# Reading an Antibody Interface on ChrR, Edit by Edit

The target is ChrR, a transcription negative regulator from an unclassified Candidatus Rokubacteria. The binder is an antibody Fv with a heavy chain (HC) and a light chain (LC), each numbered sequentially.

Target: MTTPRSLFVDVASRPWQERRPGIHWKVLWEEGDRRAVLMRYAPGASIPRHRHLGDEQIFVLEGSVTDDTGTCTRGNYARRPPGCVHSVVSHDGALVLALMTGGTEPVETVAHGARDG

Starting design: VH: QVQLVQSGAEVKKPGASVKVSCKASGYTFTLYAISWVRQAPGQGLEWMGWISASYGKTNYAQKLQGRVTMTTDTSTSTAYMELRSLRSDDTAVYYCARLGNDFDYWLDLWGRGTLVTVSS VL: DIQMTQSPSSVSASVGDRVTITCRASQGIDTDLAWYQQKPGKAPKLLIYAASILQSGVPSRFSGSGSGTDFTLTISSLQPEDFATYYCQQYYNTSSTFGGGTKVEIK

Modelled complex:
Amino acid sequence: MTTPRSLFVDVASRPWQERRPGIHWKVLWEEGDRRAVLMRYAPGASIPRHRHLGDEQIFVLEGSVTDDTGTCTRGNYARRPPGCVHSVVSHDGALVLALMTGGTEPVETVAHGARDG
Amino acid sequence: QVQLVQSGAEVKKPGASVKVSCKASGYTFTLYAISWVRQAPGQGLEWMGWISASYGKTNYAQKLQGRVTMTTDTSTSTAYMELRSLRSDDTAVYYCARLGNDFDYWLDLWGRGTLVTVSS
Amino acid sequence: DIQMTQSPSSVSASVGDRVTITCRASQGIDTDLAWYQQKPGKAPKLLIYAASILQSGVPSRFSGSGSGTDFTLTISSLQPEDFATYYCQQYYNTSSTFGGGTKVEIK
């Protein structure tokens, strides 16, 4: 079947998969390096410092997520363009829809300007 | 179908260099990094470093700094590890392994290993 | 570098025994720890990541626990196919390290 068709997803029926302590995902769809996931953060859950290889767009459905440049709260949107480096924490928990192209890579801490330039 | 296929065994003399290849298939190479891990006969696993498949950024074990170079060729989905100024204690099986996707920095996919023997 | 001290270096046990392997980090690594199984002549295989989460396809007799500096891999009822060497790995920072390994021998 090569004809493109709408994809309808029953999100409630899909199981959560734990990816890190306190962080669960539901993959809504995935094709190559593109995917849409629903992410659940327990209070205090975090994602360590990383670089995005492609674009990440999020919409916060519940709670909030915080990085070193700001906080995205319920009903709001954030974009992580390719090359963006950050860590993420959800102090009080969150439910987030994430649309992602590409993956991430680890980033080591170095002297100012040496690695992040 | 998802796999890392490594180049064949090598026999080298002290002072030479070796370059081991690791070809990825069945997944999007540029989304991940490749880690290199070696194991001397009868010994444990020793982390050597990693390379970002898309950006070419590297992080090498301090012990190997100055002797190791890791590169990638995204057009062939292949990673390379070159170790220079070989010594007899560099005799080991050299593994490539994929760093996980999306904040997942454990090694979820391993090549079968490449034996490099350094002998006079 | 973060030093990973793994113990014991070997254990000899019977089928059905409970086997416990420990790993200690030289500094806190939160839960950024993985466990690998390696059988003779084979590449290592991921068993557990994030200290306690089983990789898909790994039998439920394997479990992991711990956070901070002290971590444990437990095999609740040892099976003949569990003869192998087990390694912990920290991935807390970009410079990863492995424990020295624990060889599990079946009597």
């Amino acid at each position: 079947m090569t004809t493109p068709r709408s994809l309808f997803v029953d999100v409630a029926s899909r199981p959560w998969q734990e990816r890190r302590p306190g962080i669960h995902w539901k993959v809504l769809w995935e094709e190559g390096d593109r995917r849409a996931v629903l992410m659940r953060y327990a209070p205090g859950a975090s994602i360590p410092r990383h670089r995005h290889l492609g674009d990440e767009q999020i919409f916060v459905l519940e709670g909030s997520v915080t990085d070193d440049t700001g906080t995205c709260t319920r009903g709001n949107y954030a974009r992580r363009p390719p090359g963006c480096v950050h860590s993420v924490v959800s102090h009080d928990g969150a439910l987030v829809l994430a649309l992602m192209t590409g993956g991430t890579e680890p980033v080591e801490t170095v002297a100012h300007g040496a690695r992040d330039g | 179908q998802v796999q890392l296929v490594q180049s064949g065994a090598e026999v080298k003399k002290p002072g030479a260099s070796v370059k081991v290849s690791c070809k990825a298939s069945g997944y999007t190479f540029t989304l991940y990094a490749i880690s290199w891990v070696r194991q001397a006969p009868g010994q444990g696993l020793e982390w050597m470093g990693w390379i970002s498949a898309s950006y070419g950024k590297t992080n090498y074990a301090q012990k190997l700094q100055g002797r190791v170079t890791m590169t990638t060729d995204t057009s062939t989905s292949t990673a390379y590890m070159e170790l220079r100024s070989l010594r007899s204690d560099d005799t080991a099986v050299y593994y490539c392994a994929r760093l996980g996707n999306d904040f997942d920095y454990w090694l979820d996919l391993w090549g079968r290993g490449t034996l490099v023997t350094v002998s006079s | 570098d973060i030093q990973m001290t793994q113990s014991p270096s070997s254990v000899s046990a019977s089928v059905g025994d409970r086997v416990t392997i420990t790993c200690r980090a030289s500094q806190g690594i939160d839960t950024d720890l993985a466990w690998y199984q390696q059988k003779p002549g084979k590449a290592p295989k991921l068993l557990i990541y994030a200290a306690s989460i089983l990789q898909s396809g790994v039998p439920s007799r394997f479990s992991g626990s711990g956070s901070g500096t002290d971590f444990t891999l437990t095999i609740s009822s040892l099976q003949p196919e569990d003869f192998a060497t087990y390694y912990c790995q920290q991935y807390y920072n970009t410079s990863s390290t492995f424990g020295g390994g624990t060889k599990v021998e079946i009597k």

Every structure and every change in binding described here is computed by a model; none of it has been measured at the bench.

## The CDR-H3 loop and its light-chain neighbors

Problem: Round 1 edits HC Y105->W in CDR-H3 and LC D30->E in CDR-L1. Does a larger aromatic ring, paired with a longer acid, help?

Solution: The modelled interface improves, and both edits are carried forward. HC Y105 packs on target E105 and P106. W105 keeps those contacts, adds H50 and T104, and its side chain H-bonds to the backbone of T104. LC D30 has no steady contact, while E30 forms a salt bridge with target R20. Greater reach at both positions may explain the gain, but the round doesn't separate them.

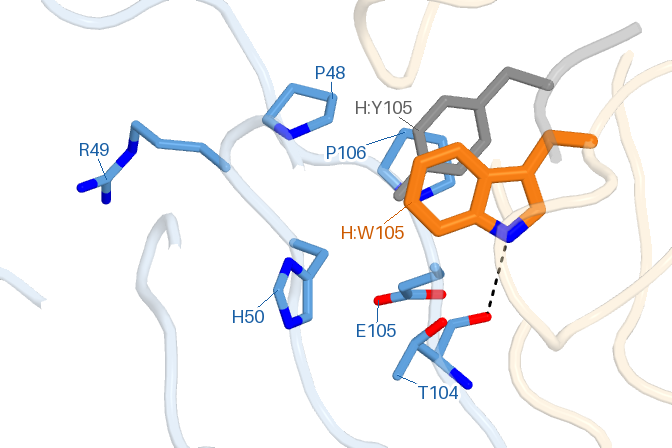
HC Y105->W beside target H50, T104, E105 and P106, with the old side chain in gray, the new one in orange and target residues in blue. Throughout, dashed lines are the polar contacts of just the one model drawn; only those that persist from model to model count as bonds in the text.

Problem: Round 2 edits HC N101->D and HC W105->P, both in CDR-H3. Can an added charge make up for a lost ring?

Solution: Predicted affinity is far lower, so the incumbent stays. N101 pairs backbone to backbone with target T104; D101 has a salt bridge with R35 instead. P105 keeps only P106 of the four residues W105 packs on, and the whole pose shifts. Proline is much smaller than tryptophan, so lost contact area is a likely factor, though the edits came together.

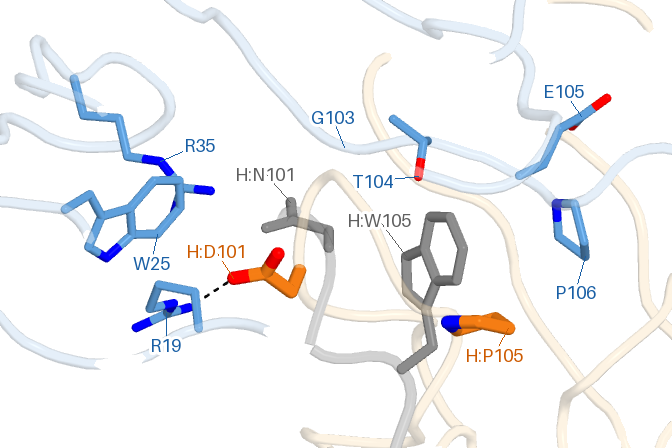
HC N101->D and W105->P near target R35, T104, E105 and P106.

Problem: Round 3 edits HC F103->L in CDR-H3 and LC Y91->H in CDR-L3. Will an aliphatic side chain serve as well as an aromatic one at 103?

Solution: The pair is predicted to bind worse, and neither edit is kept. F103 packs on target W25, I47, H50 and T104. L103 holds W25 and I47 and picks up R19, R20 and M39, but loses H50 and T104. LC H91 packs on P106, which Y91 hardly meets. The pose shifts too. Leucine has no aromatic ring to offer H50, which may matter here.

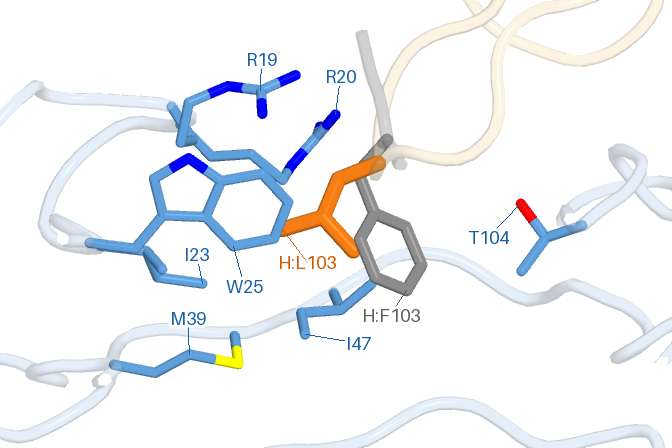
HC F103->L with target R19, R20, W25, M39, I47 and T104.

Problem: Round 4 returns to the same phenylalanine with HC F103->I, and adds LC E30->R in CDR-L1. What happens when both the ring and the acid go?

Solution: The combination is computed to be unfavorable, and the incumbent is unchanged. I103 packs on target R20, W25 and I47 and gains a backbone H-bond to R20, but again H50 and T104 are lost. LC E30 has a salt bridge with R20; R30 instead places like charge beside it. That repulsion probably hurts, although the loss can't be assigned to either edit alone.

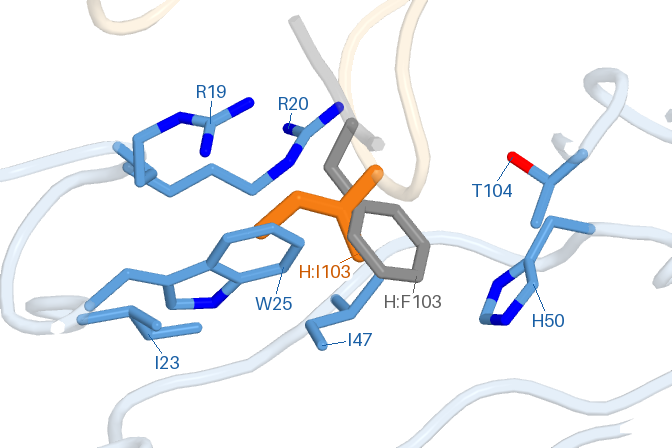
HC F103->I with target R20, W25, I47, H50 and T104.

## CDR-H2 and the middle of CDR-H3

Problem: Round 5 edits HC Y55->E in CDR-H2 and LC S95->D in CDR-L3. Does exchanging neutral side chains for acids change much?

Solution: The pair is predicted to be harmless, with binding about the same, and the incumbent stays. Y55 packs on target L53 and G102; E55 keeps L53 and its side chain H-bonds to the backbone of G103. LC S95 has an H-bond to E108 that D95 lacks, as might be expected of two acids. Elsewhere, HC T30 gains contacts with G32 and D33, while LC E30 loses its salt bridge with R20. Gains and losses may simply offset.

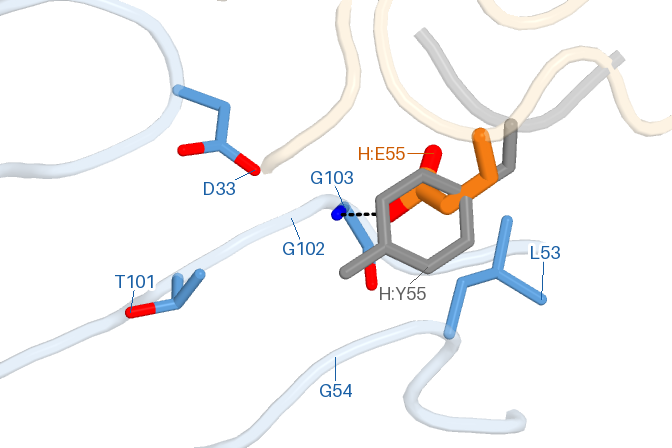
HC Y55->E near target L53, G102 and G103.

Problem: Round 6 makes one edit, HC D104->N in CDR-H3. What does removing a negative charge do beside an arginine?

Solution: Predicted affinity is higher, and N104 joins the incumbent. D104 packs on target R19 and forms a salt bridge with it; N104 has a side-chain H-bond to the R19 backbone instead. The pose also shifts, with HC T28 gaining H-bonds to D33 through both backbone and side chain. The contacts at 104 alone don't explain why giving up a salt bridge pays, so the shift may contribute.

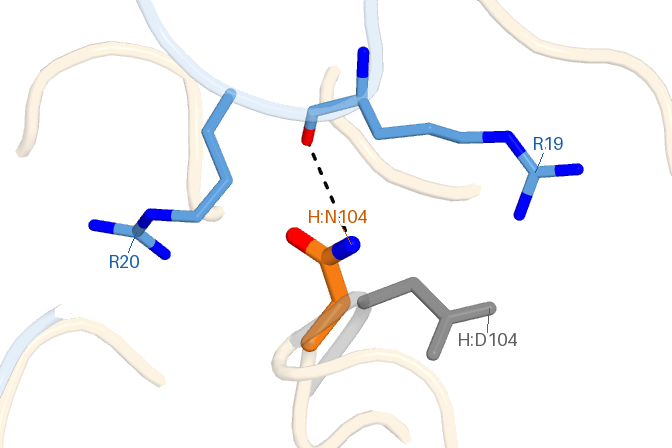
HC D104->N beside target R19 and R20.

Problem: Round 7 edits HC K57->Y in CDR-H2. K57 is a positive residue; is a neutral ring a better neighbor for the target here?

Solution: The edit is predicted to be harmful, and K57 remains. The lysine packs on target R51 despite their like charges, and Y57 packs on R51 too. Removing the repulsion ought to help on simple charge grounds, so the contacts leave this result unexplained.

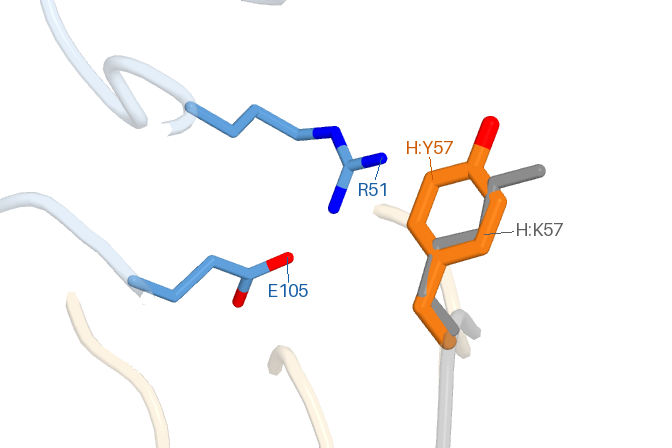
HC K57->Y beside target R51 and E105.

## CDR-H1 and its surroundings

Problem: Round 8 makes four edits: HC L31->V in CDR-H1, HC L107->F in CDR-H3, LC Y49->F in the framework and LC Y92->F in CDR-L3. What do these mostly subtle swaps add up to?

Solution: The set is computed to be favorable, and all four are carried forward. V31 keeps L31's packing on target D33, T101 and G102 and its backbone pairing with G103, while adding L53 and G54. HC 107 has no steady contact before or after. LC F49 still packs on R19 but loses an H-bond to it, and F92 loses its contact with R115. HC Y55 gains packing on P82 and an H-bond to its backbone. Valine's smaller shape may fit better, but no single edit can claim the gain.

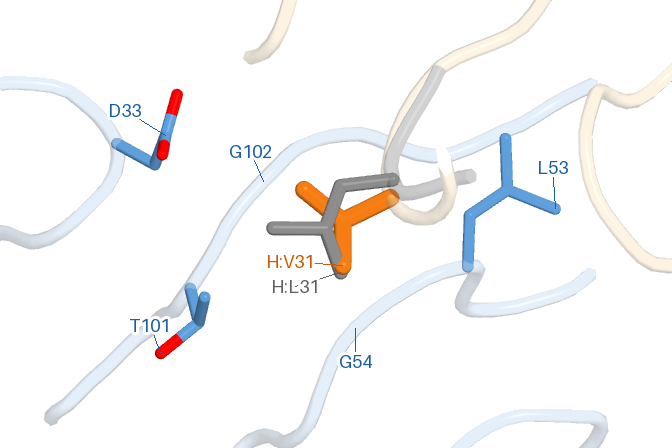
HC L31->V near target D33, L53, G54, T101 and G102.

Problem: Round 9 edits HC V31->L, restoring the earlier residue, and HC G100->D in CDR-H3. Can a new acid near arginines carry the pair?

Solution: The modelled interface deteriorates, and the incumbent holds. L31 now packs on target E30, G32, D33 and R34 and loses the backbone pairing with G103. D100 forms salt bridges with R19 and R35, yet HC Y55 loses P82 and HC N101 no longer packs on R35. The added charge pairs apparently don't repay the displaced contacts.

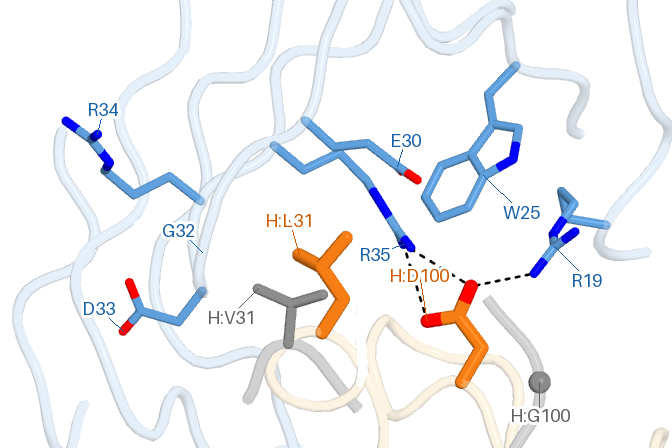
HC V31->L and G100->D near target R19, D33 and R35, with the old binder laid onto the new pose.

Problem: Round 10 edits HC T28->H in CDR-H1 and HC D102->R in CDR-H3. What if the acid at 102 becomes a base?

Solution: Together they are predicted to bind far worse, and both are dropped. H28 keeps both H-bonds to target D33 and also packs on it. D102 packs on R19 and W25 and has a salt bridge with R19. R102 leaves them for H52, E56, M100 and T104, with a new salt bridge to E56. Arginine can't pair with R19 as an acid does, which is a plausible cause, though T28->H isn't tested separately.

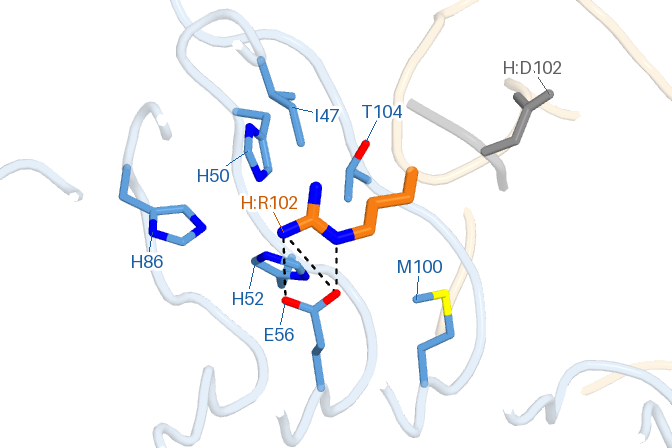
HC D102->R with target H50, H52, E56, M100 and T104.

## CDR-H3 against CDR-H2

Problem: Round 11 edits HC F103->L and HC N104->W, adjacent in CDR-H3. Can bulk at 104 stand in for the ring at 103?

Solution: Predicted affinity is lower, and the incumbent stands. F103 packs on target W25, I47, H50, H52, M100 and T104 and has a backbone H-bond to R20; L103 keeps only W25, I47 and T104. N104's side chain H-bonds to R20 and to the R19 backbone, whereas W104 packs on R19, R20 and W25. The ring moved to 104 doesn't recover the contacts lost at 103.

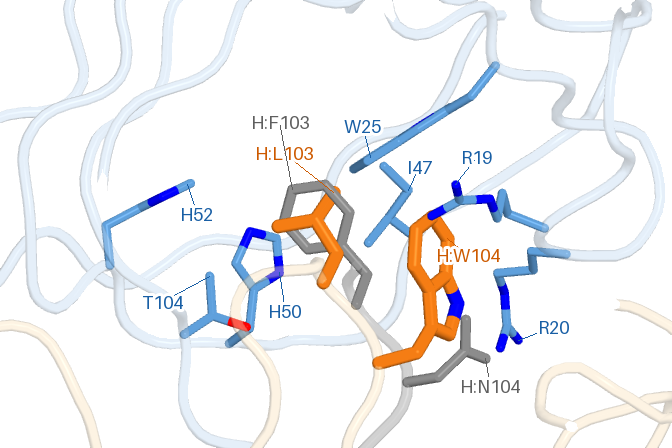
HC F103->L and N104->W among target R19, R20, W25, I47, H50 and T104.

Problem: Round 12 edits HC L99->R in CDR-H3 and LC T31->K in CDR-L1. Is extra positive charge useful near the target's acidic E105?

Solution: This round is predicted to be harmful, and neither edit is kept. L99 packs on target E105, but R99 makes only marginal contact with T104, E105 and P106, and no salt bridge appears. LC K31 packs on P21 just as T31 does. The pose shifts, and HC T28 loses its H-bonds to D33, which may account for part of the loss.

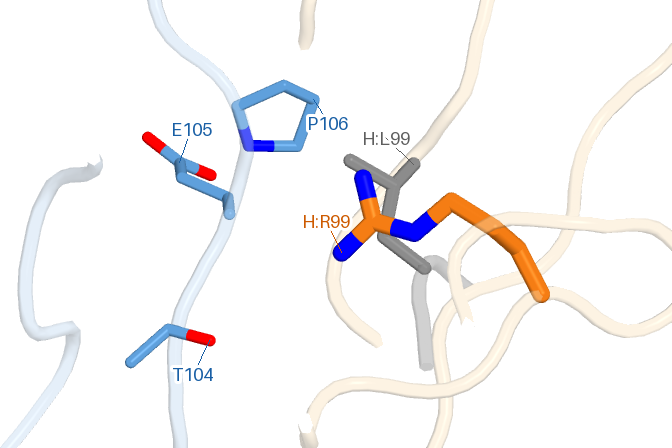
HC L99->R near target T104, E105 and P106.

Problem: Round 13 edits HC W50->V in CDR-H2 and HC W106->Y in CDR-H3. Does the interface need these two large rings?

Solution: The modelled interface improves, and both edits are carried forward. W50 packs on target E105 and P106, while V50 has no steady contact. W106 touches nothing steadily, and Y106 only grazes R19. HC L99 loses E105 as well. Fewer contacts with a better prediction is a result the contact list can't explain.

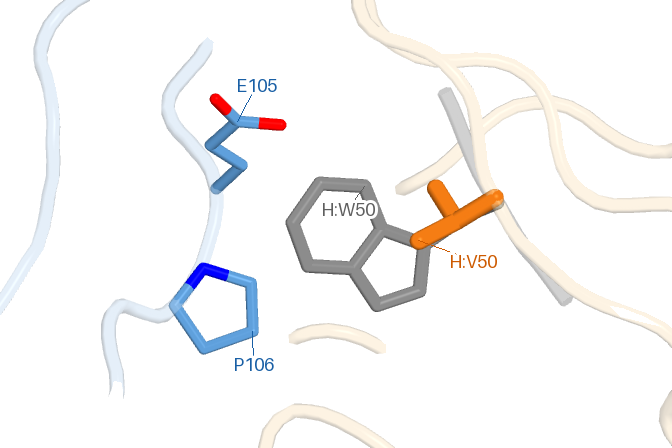
HC W50->V near target E105 and P106.

Problem: Round 14 edits HC K57->E in CDR-H2. Does an acid suit the neighborhood of R51 better than a lysine?

Solution: The edit is computed to be neutral, about level with the incumbent, so K57 stays. K57 packs on target R51; E57 has only slight contact with R51 and E105. HC Y55 gains R51, while HC Y32 loses G103. Attraction to R51 may be offset by repulsion from E105.

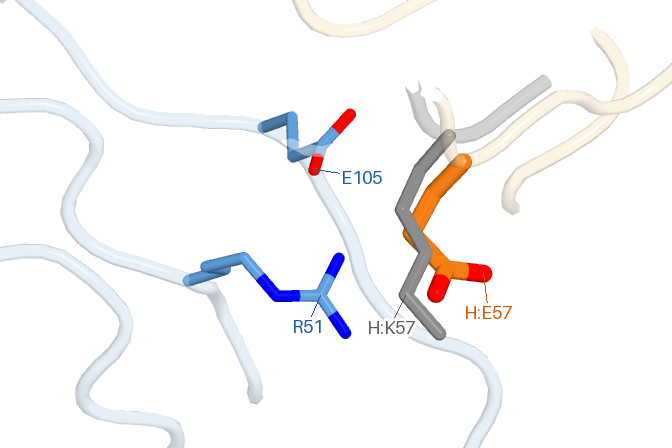
HC K57->E between target R51 and E105.

The overall best is the design from round 13, predicted to bind far better than the start.

Final design: VH: QVQLVQSGAEVKKPGASVKVSCKASGYTFTVYAISWVRQAPGQGLEWMGVISASYGKTNYAQKLQGRVTMTTDTSTSTAYMELRSLRSDDTAVYYCARLGNDFNWYFDLWGRGTLVTVSS VL: DIQMTQSPSSVSASVGDRVTITCRASQGIETDLAWYQQKPGKAPKLLIFAASILQSGVPSRFSGSGSGTDFTLTISSLQPEDFATYYCQQYFNTSSTFGGGTKVEIK

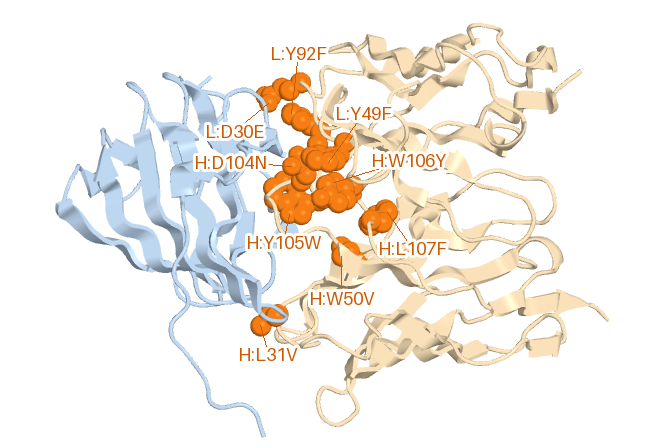
The whole final complex, with the target in pale blue, the binder in pale orange and side chains that differ from the start as orange spheres.

## What this target wants from a binder

The predictions favor a CDR-H3 that puts aromatic rings on the target. HC 103 wants phenylalanine, which spans W25, I47, H50 and T104; leucine and isoleucine both fall short, though always alongside another edit. HC 105 favors tryptophan, which packs widely and H-bonds to T104, while proline there appears in a far weaker pair.

Around target R19 and R20, charge needs care. HC D102 and LC D32 form salt bridges there, and arginine at HC 102 or LC 30 belongs to losing pairs. Yet more acid isn't always better: HC 104 favors asparagine over aspartate, the clearest single-edit gain.

In CDR-H1, T28 and Y32 hold D33, and the predictions lean toward valine over leucine at 31, with doubt because other edits came along. In CDR-H2, 55 seems to tolerate a polar swap, 57 favors lysine or glutamate over tyrosine, and 50 doesn't appear to need tryptophan. On the light chain, F49, I53 and T94 supply supporting contacts.

What to avoid is trading aromatic contact for a lone new salt bridge, or judging an edit by its contact count alone.